The target is a bacterial YwbE family protein, or possibly one domain of it: MAGEYRNELRPGMRVAIVRKQDQRSGTLTVGTIDRLLTSKPYHSRGIKVRLEDGKVGRVRQIDPGAEG

The starting binder is a nanobody: QVQLQESGGGLVQAGGSLRLSCAASGNTSSIIVMGWYRQAPGKERELVASIWDDGGITYADSVKGRFTISRDNAKNTVYLQMNSLKPEDTAVYYCAALTEELAEADDGGEDEYYYWGQGTQVTVSS

Predicted complex (target, then binder):
């Protein structure tokens, strides 16, 4: 699963996150990383980030719908 | 814990200005970003502006050039200067804060990632 390791992620990357309110549904929110919020190198549910639009969640996909 | 109290909302004609204030109290030394969100009826809250502890600032595209976020030197109060107001700016404006503890949390049952104020109504008449 993409987004479990902090070193995969940088500000400016396009990602899909699961917001806390969507954890049960698994609904994804696409946006651009503003900042990484956790300092931990690994999290099994994804690294917590803040998007440029202020939404917060854990990364599930990196660069969805673009060159893989 | 952090408590946030907004002030400065009201009714203003289009083209006018308002200045919102948000005073933080409690464990304010752990705050890493403060900002303003707004929510119009039937819409999700949206980011308006934020200011990070390192001075970084973000604005929503819809308010760039019209709104200015700033912080008191003591860093317990943030302001939103809103100029050239439009009817579409009508919303409840909420102050929000994120602490280092919430940023680092492993999902310990928190309902949201931000602390929120009670909100202040801004109404812009045409």
């Amino acid at each position: 699963m993409a987004g479990e390791y902090r070193n995969e992620l940088r500000p400016g990357m396009r990602v899909a996150i699961v917001r806390k309110q969507d954890q049960r549904s698994g609904t994804l929110t696409v946006g651009t990383i503003d900042r990484l919020l956790t300092s931990k190198p690994y999290h099994s549910r994804g690294i917590k980030v803040r998007l440029e639009d202020g939404k917060v969640g854990r990364v599930r996909q990196i660069d969805p719908g673009a060159e893989g | 814990q952090v408590q946030l109290q907004e002030s400065g909302g009201g009714l203003v004609q289009a083209g006018g200005s308002l200045r919102l204030s948000c005073a933080a109290s409690g464990n304010t030394s752990s705050i890493i970003v403060m900002g303003w969100y707004r929510q119009a009826p039937g819409k999700e809250r949206e980011l308006v502006a934020s200011i990070w502890d390192d001075g970084g600032i973000t604005y929503a595209d819809s308010v760039k050039g019209r709104f200015t976020i700033s912080r008191d030197n003591a860093k317990n109060t943030v302001y939103l200067q809103m100029n050239s107001l439009k009817p579409e700016d009508t919303a409840v404006y909420y102050c929000a804060a994120l602490t280092e503890e919430l940023a680092e949390a492993d999902d310990g049952g928190e309902d949201e990632y931000y602390y929120w104020g009670q909100g202040t109504q801004v109404t812009v008449s045409s």

The site runs across the target's strands, including R35, K48, R50, V56 and R58, and onto loop residues such as K20, L37 and S39. It is rich in positive charge, and the nanobody meets it with CDR2, a long CDR3 and part of its framework. Numbering is sequential along each chain, not by an antibody scheme. All structures and outcomes here are a model's predictions, plausible but untested by experiment.

## Candidate 1: G108N, G109P

In CDR3, G108 has no stable target contact and G109 only brushes target K20. With both replaced, the calculation shows no real preference, and the starting sequence remains the working design. Both new residues hydrogen-bond to K20 through their backbones, to no evident advantage.

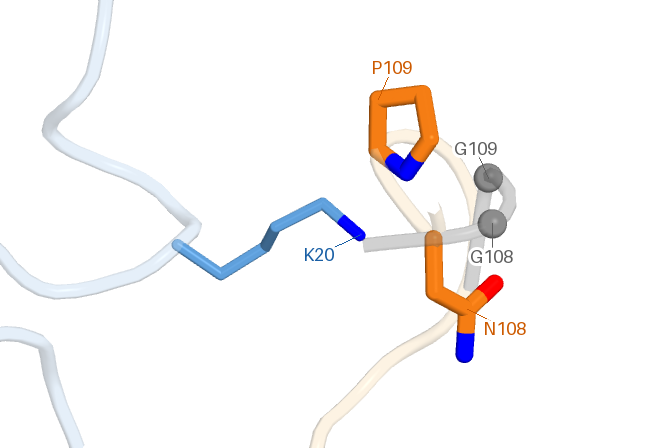
G108N and G109P near target K20, with old side chains in gray, new ones in orange and target residues in blue. Dashes in these pictures mark polar contacts in a single prediction; the text goes by what most predictions agree on, which may be fewer bonds.

## Candidate 2: W52T, I57T, G109D

W52 in CDR2 lies against target R35, L37 and R50, while I57 and G109 have little or no contact. The candidate ranks far worse and cannot be placed reliably on the target. Losing the broad tryptophan ring is a plausible cause, though the other mutations may contribute.

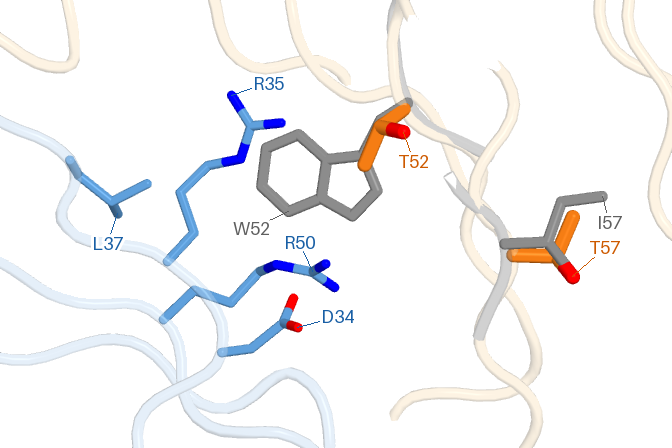
W52T and I57T with target D34, R35, L37 and R50.

## Candidate 3: S50T

S50 in CDR2 hydrogen-bonds to target R50. Adding a methyl group here is disfavored by the calculation. Threonine keeps the bond and presses against the arginine, and new hydrogen bonds appear elsewhere, but binder D107 loses its salt bridge to target R58 and binder Y114 its bond to target G54. The extra bulk may shift how the nanobody sits.

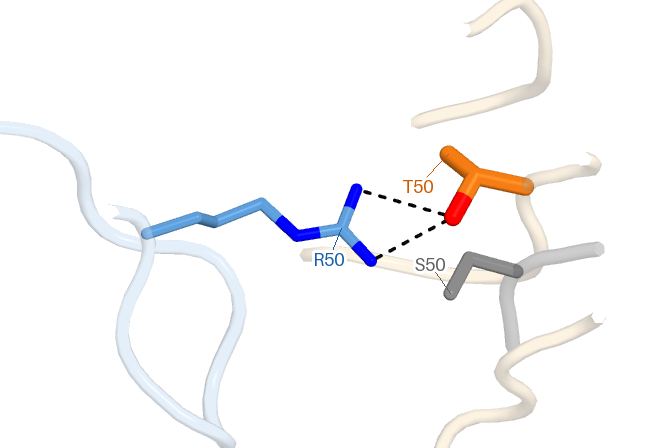
S50T beside target R50.

## Candidate 4: E110Y, Y113R

In CDR3, the backbone of E110 bonds to target K20, and Y113 rests on target K20, K48 and V56. This pair ranks worse, with no dependable binding geometry. Removing an acid and adding a base beside two lysines probably makes a poor electrostatic match.

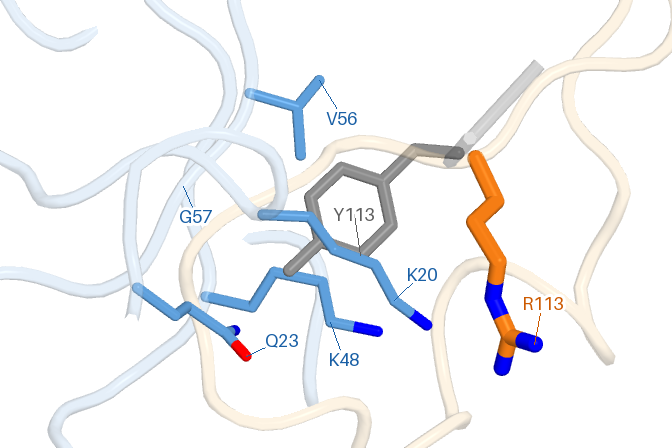
Y113R overlaid on the earlier pose, near target K20, K48 and V56.

## Candidate 5: L98P, Y113F

L98 in CDR3 touches target L37, and Y113 again changes, this time losing only its hydroxyl. The mutations are expected to reduce affinity, and the modelled complex is uncertain. Proline could distort the base of CDR3, but its effect cannot be separated from that of phenylalanine.

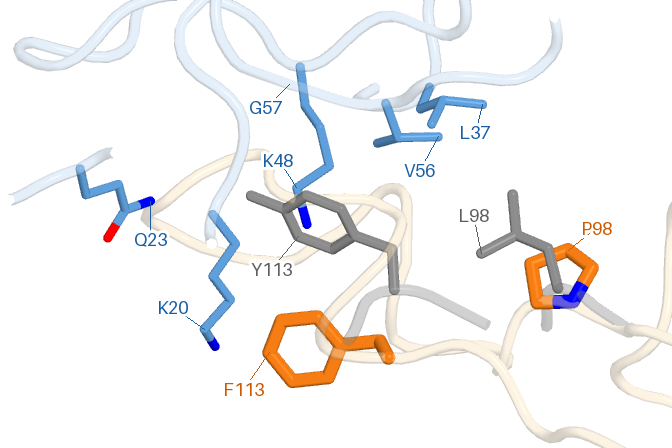
L98P and Y113F overlaid on the earlier pose, near target L37, K20, K48 and V56.

## Candidate 6: L98I, A105S, G109P

All three sites are in CDR3: L98 meets target L37, the backbone of A105 bonds to target K48 and R58, and G109 grazes target K20. The calculation favors this combination, which becomes the working design.

S105 keeps the backbone bonds and adds a side-chain hydrogen bond to K48. I98 lightly touches target L37, R50 and V56, P109 has no lasting contact, and binder Y113 gains a bond to target Q23. A small hydroxyl suits a neighboring lysine, but no mutation can be credited individually.

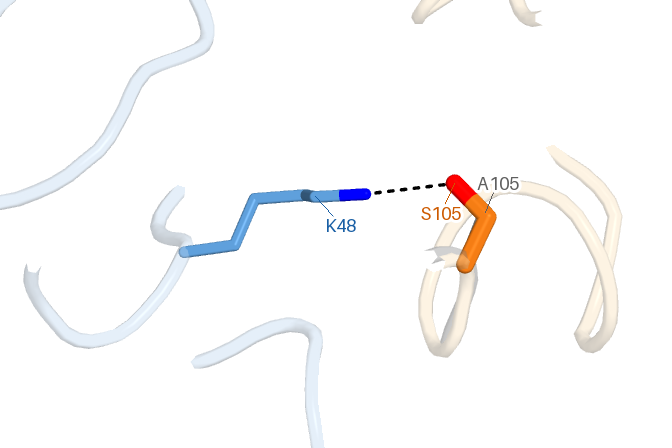
A105S beside target K48.

## Candidate 7: W52R, A103S, D107Q

W52 covers target R35, L37 and R50, and A103 also touches L37. D107 forms salt bridges with target K48 and R58 and a hydrogen bond with Q23. The trio is strongly disfavored, and the model settles on no clear arrangement. Placing arginine among arginines while neutralizing an acid likely works against this positive surface.

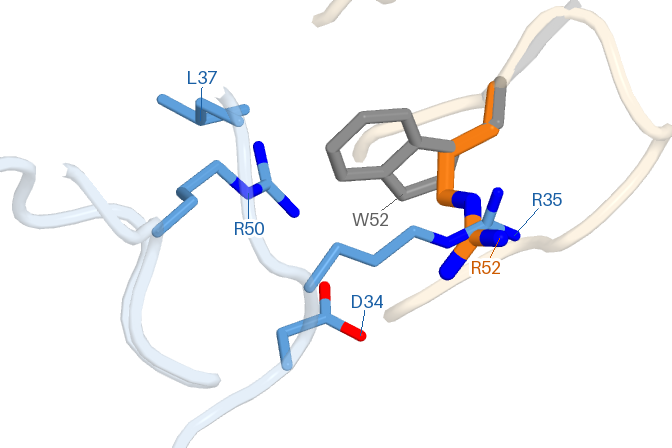
W52R overlaid on the earlier pose, among target D34, R35, L37 and R50.

## Candidate 8: Y113H

Y113 now lies along target K20, K48, V56 and G57 and bonds to Q23. Histidine ranks far worse, leaving the docking uncertain. Its smaller ring may give up tyrosine's contacts without offering the lysines a negative charge in return.

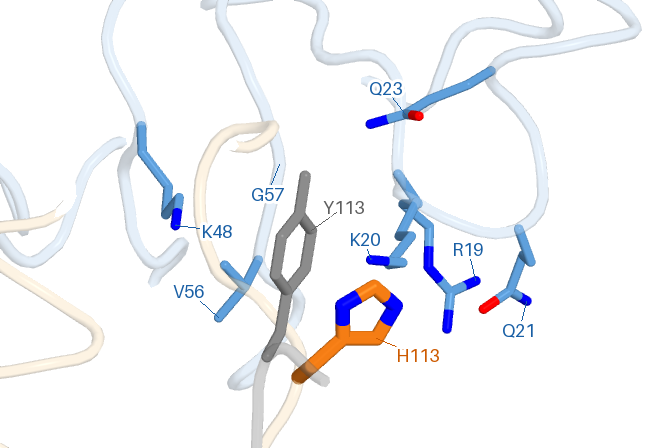
Y113H overlaid on the earlier pose, near target K20, Q23, K48 and V56.

## Candidate 9: M34I, Y113D

M34 in CDR1 has no stable target contact, while Y113 occupies the patch around target K20 and V56. These mutations are expected to enhance affinity, and both join the working design.

D113 forms a salt bridge with K20 and still touches V56, while I34 stays out of the interface. Binder W52 and T58 also gain contacts with target D34. Charge pairing is an attractive explanation, although this candidate alone cannot exclude an indirect effect of I34.

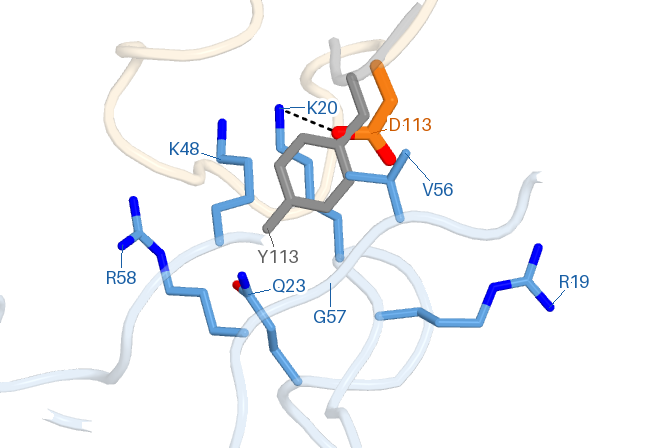
Y113D with target K20, K48, V56 and their neighbors.

## Candidate 10: S50Y, T58K, G108Y

In CDR2, S50 and T58 hydrogen-bond to target R50 and D34 respectively, while G108 in CDR3 skims target K20. The result ranks far worse, with no trustworthy pose. All three replacements are larger, and crowding at binder position 50 would fit the earlier threonine result.

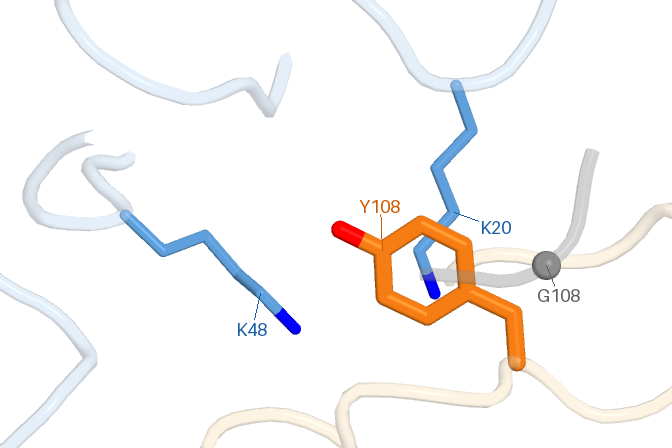
G108Y overlaid on the earlier pose, near target K20 and K48.

## Candidate 11: T58H, S105F

T58 bonds to target D34, and the backbone of S105 to target K48 and R58. The calculation disfavors the ring-bearing replacements. H58 lies against target R50, D53 and G54, and F105 keeps only the R58 bond. Despite gains elsewhere, framework Y37 and L47 lose their contacts around target G54, suggesting that the bulkier residues push the binder into a different seating.

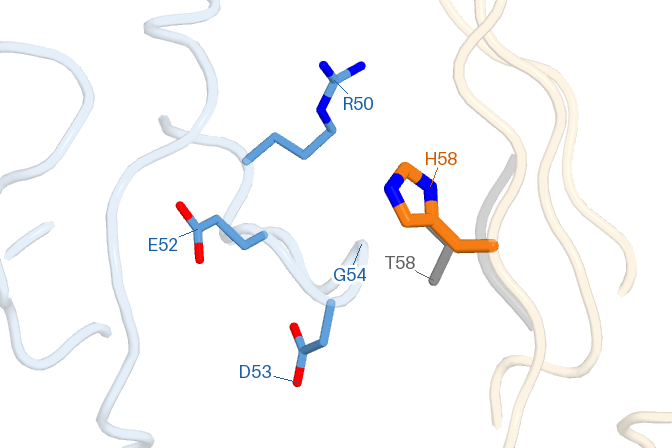
T58H near target R50, E52, D53 and G54, with the old binder overlaid on the new pose.

## Candidate 12: D54T, L102W, E104I

D54 in CDR2 forms a salt bridge with target R35. In CDR3, the backbone of L102 bonds to target K48, and E104 touches target T38 and bonds to S39. Predicted affinity falls sharply, and no convincing complex emerges. Two acids with polar partners disappear together, which may matter more than the added tryptophan.

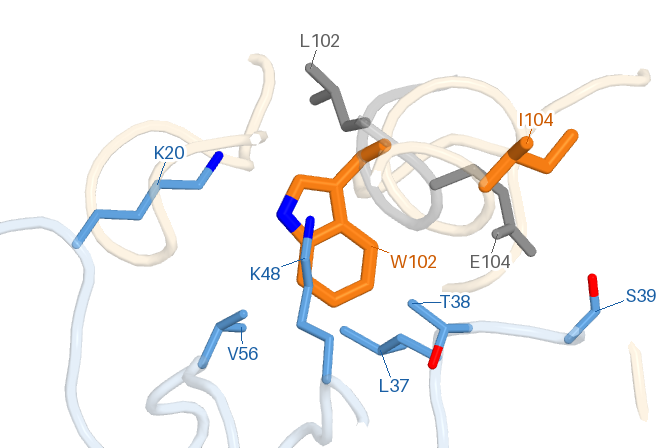
E104I and L102W overlaid on the earlier pose, near target T38, S39 and K48.

## Candidate 13: I98V, G108S, P109I

I98 sits against target L37 and R50, whereas G108 and P109 only graze target K20. This candidate is heavily disfavored, and its placement is unreliable. The contacts say little about why, though a change in the shape of CDR3 is possible.

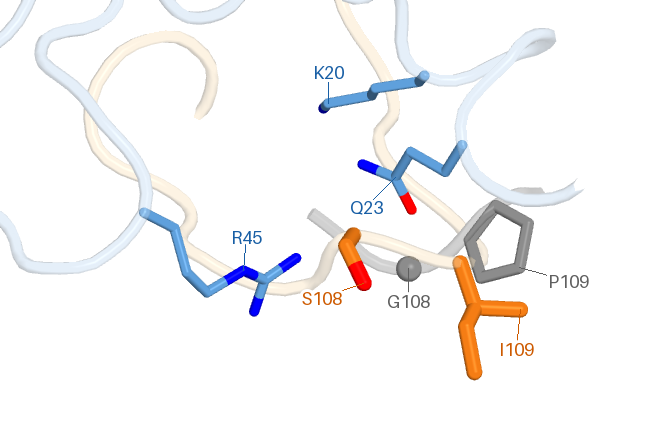
G108S and P109I overlaid on the earlier pose, near target K20, Q23 and R45.

## Candidate 14: E104T

E104 touches target T38 and hydrogen-bonds to both the backbone and side chain of S39. Threonine alone ranks far worse, and the model loses confidence in the pose. A short, neutral side chain probably cannot replace glutamate's reach and its ability to accept hydrogen bonds.

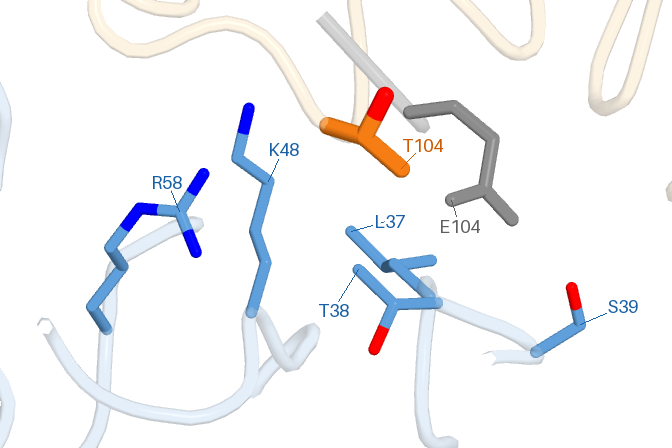
E104T near target L37, T38 and S39.

## Candidate 15: G108N

G108 makes only a glancing contact with target K20. Asparagine is favored by the calculation and enters the working design.

N108 hardly touches the target either, but binder S105 gains hydrogen bonds to target K20 and K48, and binder D107 settles against target Q23. Asparagine may act by shaping the loop. It brought no gain alongside G109P in the starting sequence, so its value seems to depend on context.

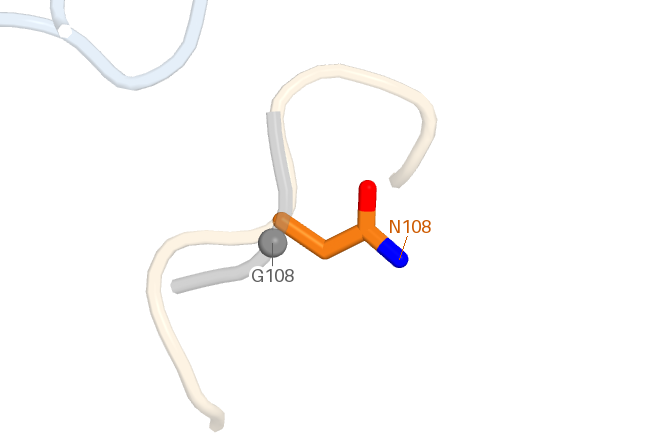
G108N, with no target residue close enough to be drawn.

## Candidate 16: A103P, S105G, P109L

A103 touches target L37 and bonds through its backbone to target K48. S105 bonds to target K20 and K48, and P109 is peripheral. A large drop in affinity is predicted, with no well-defined pose. Proline removes a backbone NH and glycine removes the hydroxyl, so either could disturb the bonding around K48.

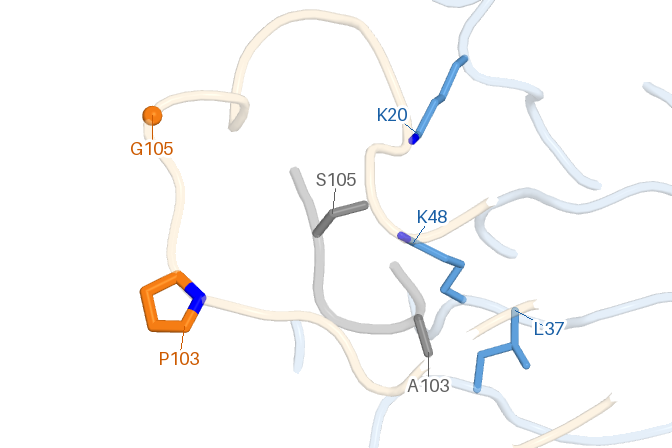
A103P and S105G overlaid on the earlier pose, near target K20, L37 and K48.

## Candidate 17: D113Y

D113 pairs with target K20 and touches V56. Restoring the original tyrosine ranks far worse. The ring rests on target K48 and V56, but the salt bridge is gone, along with binder S105's side-chain bonds to both lysines. This single reversal shows that the calculation prefers aspartate in this background, probably for its charge and compact size.

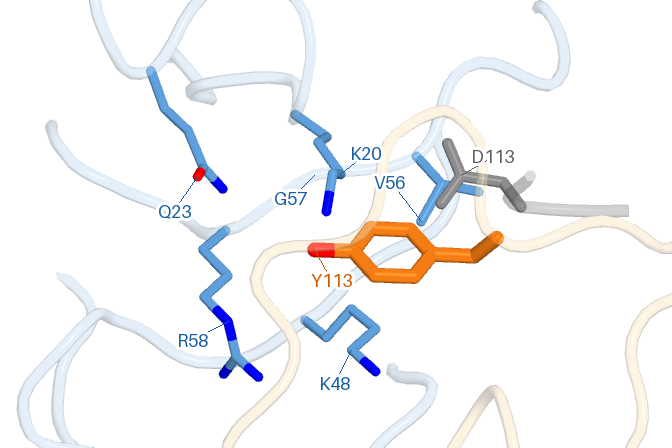
D113Y near target K20, K48 and V56.

## Candidate 18: T58D

T58 bonds to target D34 and touches target E52. The calculation strongly disfavors aspartate here. D58 gains a salt bridge with target R50 but sits close to the negative D34, and binder S105 loses bonds to target K20 and K48. Local repulsion likely outweighs the new charge pair.

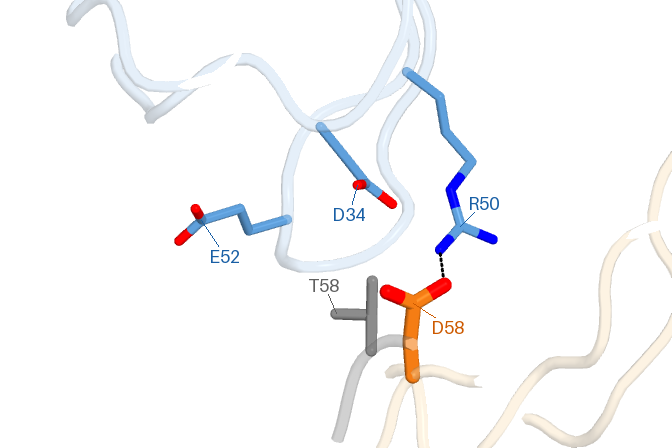
T58D among target D34, R50 and E52.

## What this target wants

The best design is candidate 15, which carries M34I, L98I, A105S, G108N, G109P and Y113D. It ranks far better than the start, and its interface is predicted with confidence: QVQLQESGGGLVQAGGSLRLSCAASGNTSSIIVIGWYRQAPGKERELVASIWDDGGITYADSVKGRFTISRDNAKNTVYLQMNSLKPEDTAVYYCAAITEELAESDDNPEDEDYYWGQGTQVTVSS

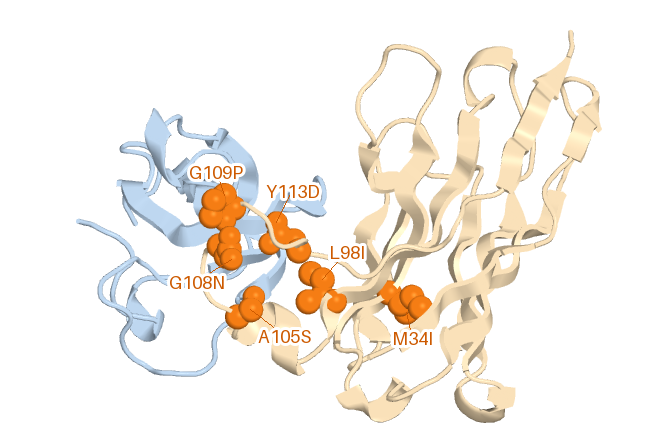
The final complex, with the target in pale blue, the binder in pale orange and side chains that differ from the start as orange spheres.

The predictions favor well-placed acids on the binder: D113 against target K20 and E104 reaching target S39, each supported by a single mutation. Binder D54 and D107 pair with target R35 and R58, though they were changed only in combinations. In CDR3, backbone bonds from positions 102, 103 and 105 hold target K48, with a small hydroxyl at 105 and asparagine at 108 preferred in this setting.

The nonpolar contacts center on target L37, covered by the binder's broad W52 ring and aliphatic I98 and A103. Binder Y37, L47 and Y114 meet the region around target G54, and were never varied. Binder positions 50 and 58 do best with small, neutral hydrogen-bonding side chains, serine and threonine respectively.

The predictions argue against extra bulk at 50, shortening E104 to threonine, and histidine or tyrosine in place of D113. Candidates that put arginine near the target's basic residues also fare poorly. Negative charge is favored only where it has a suitable partner and stays clear of the target's own acids, especially D34.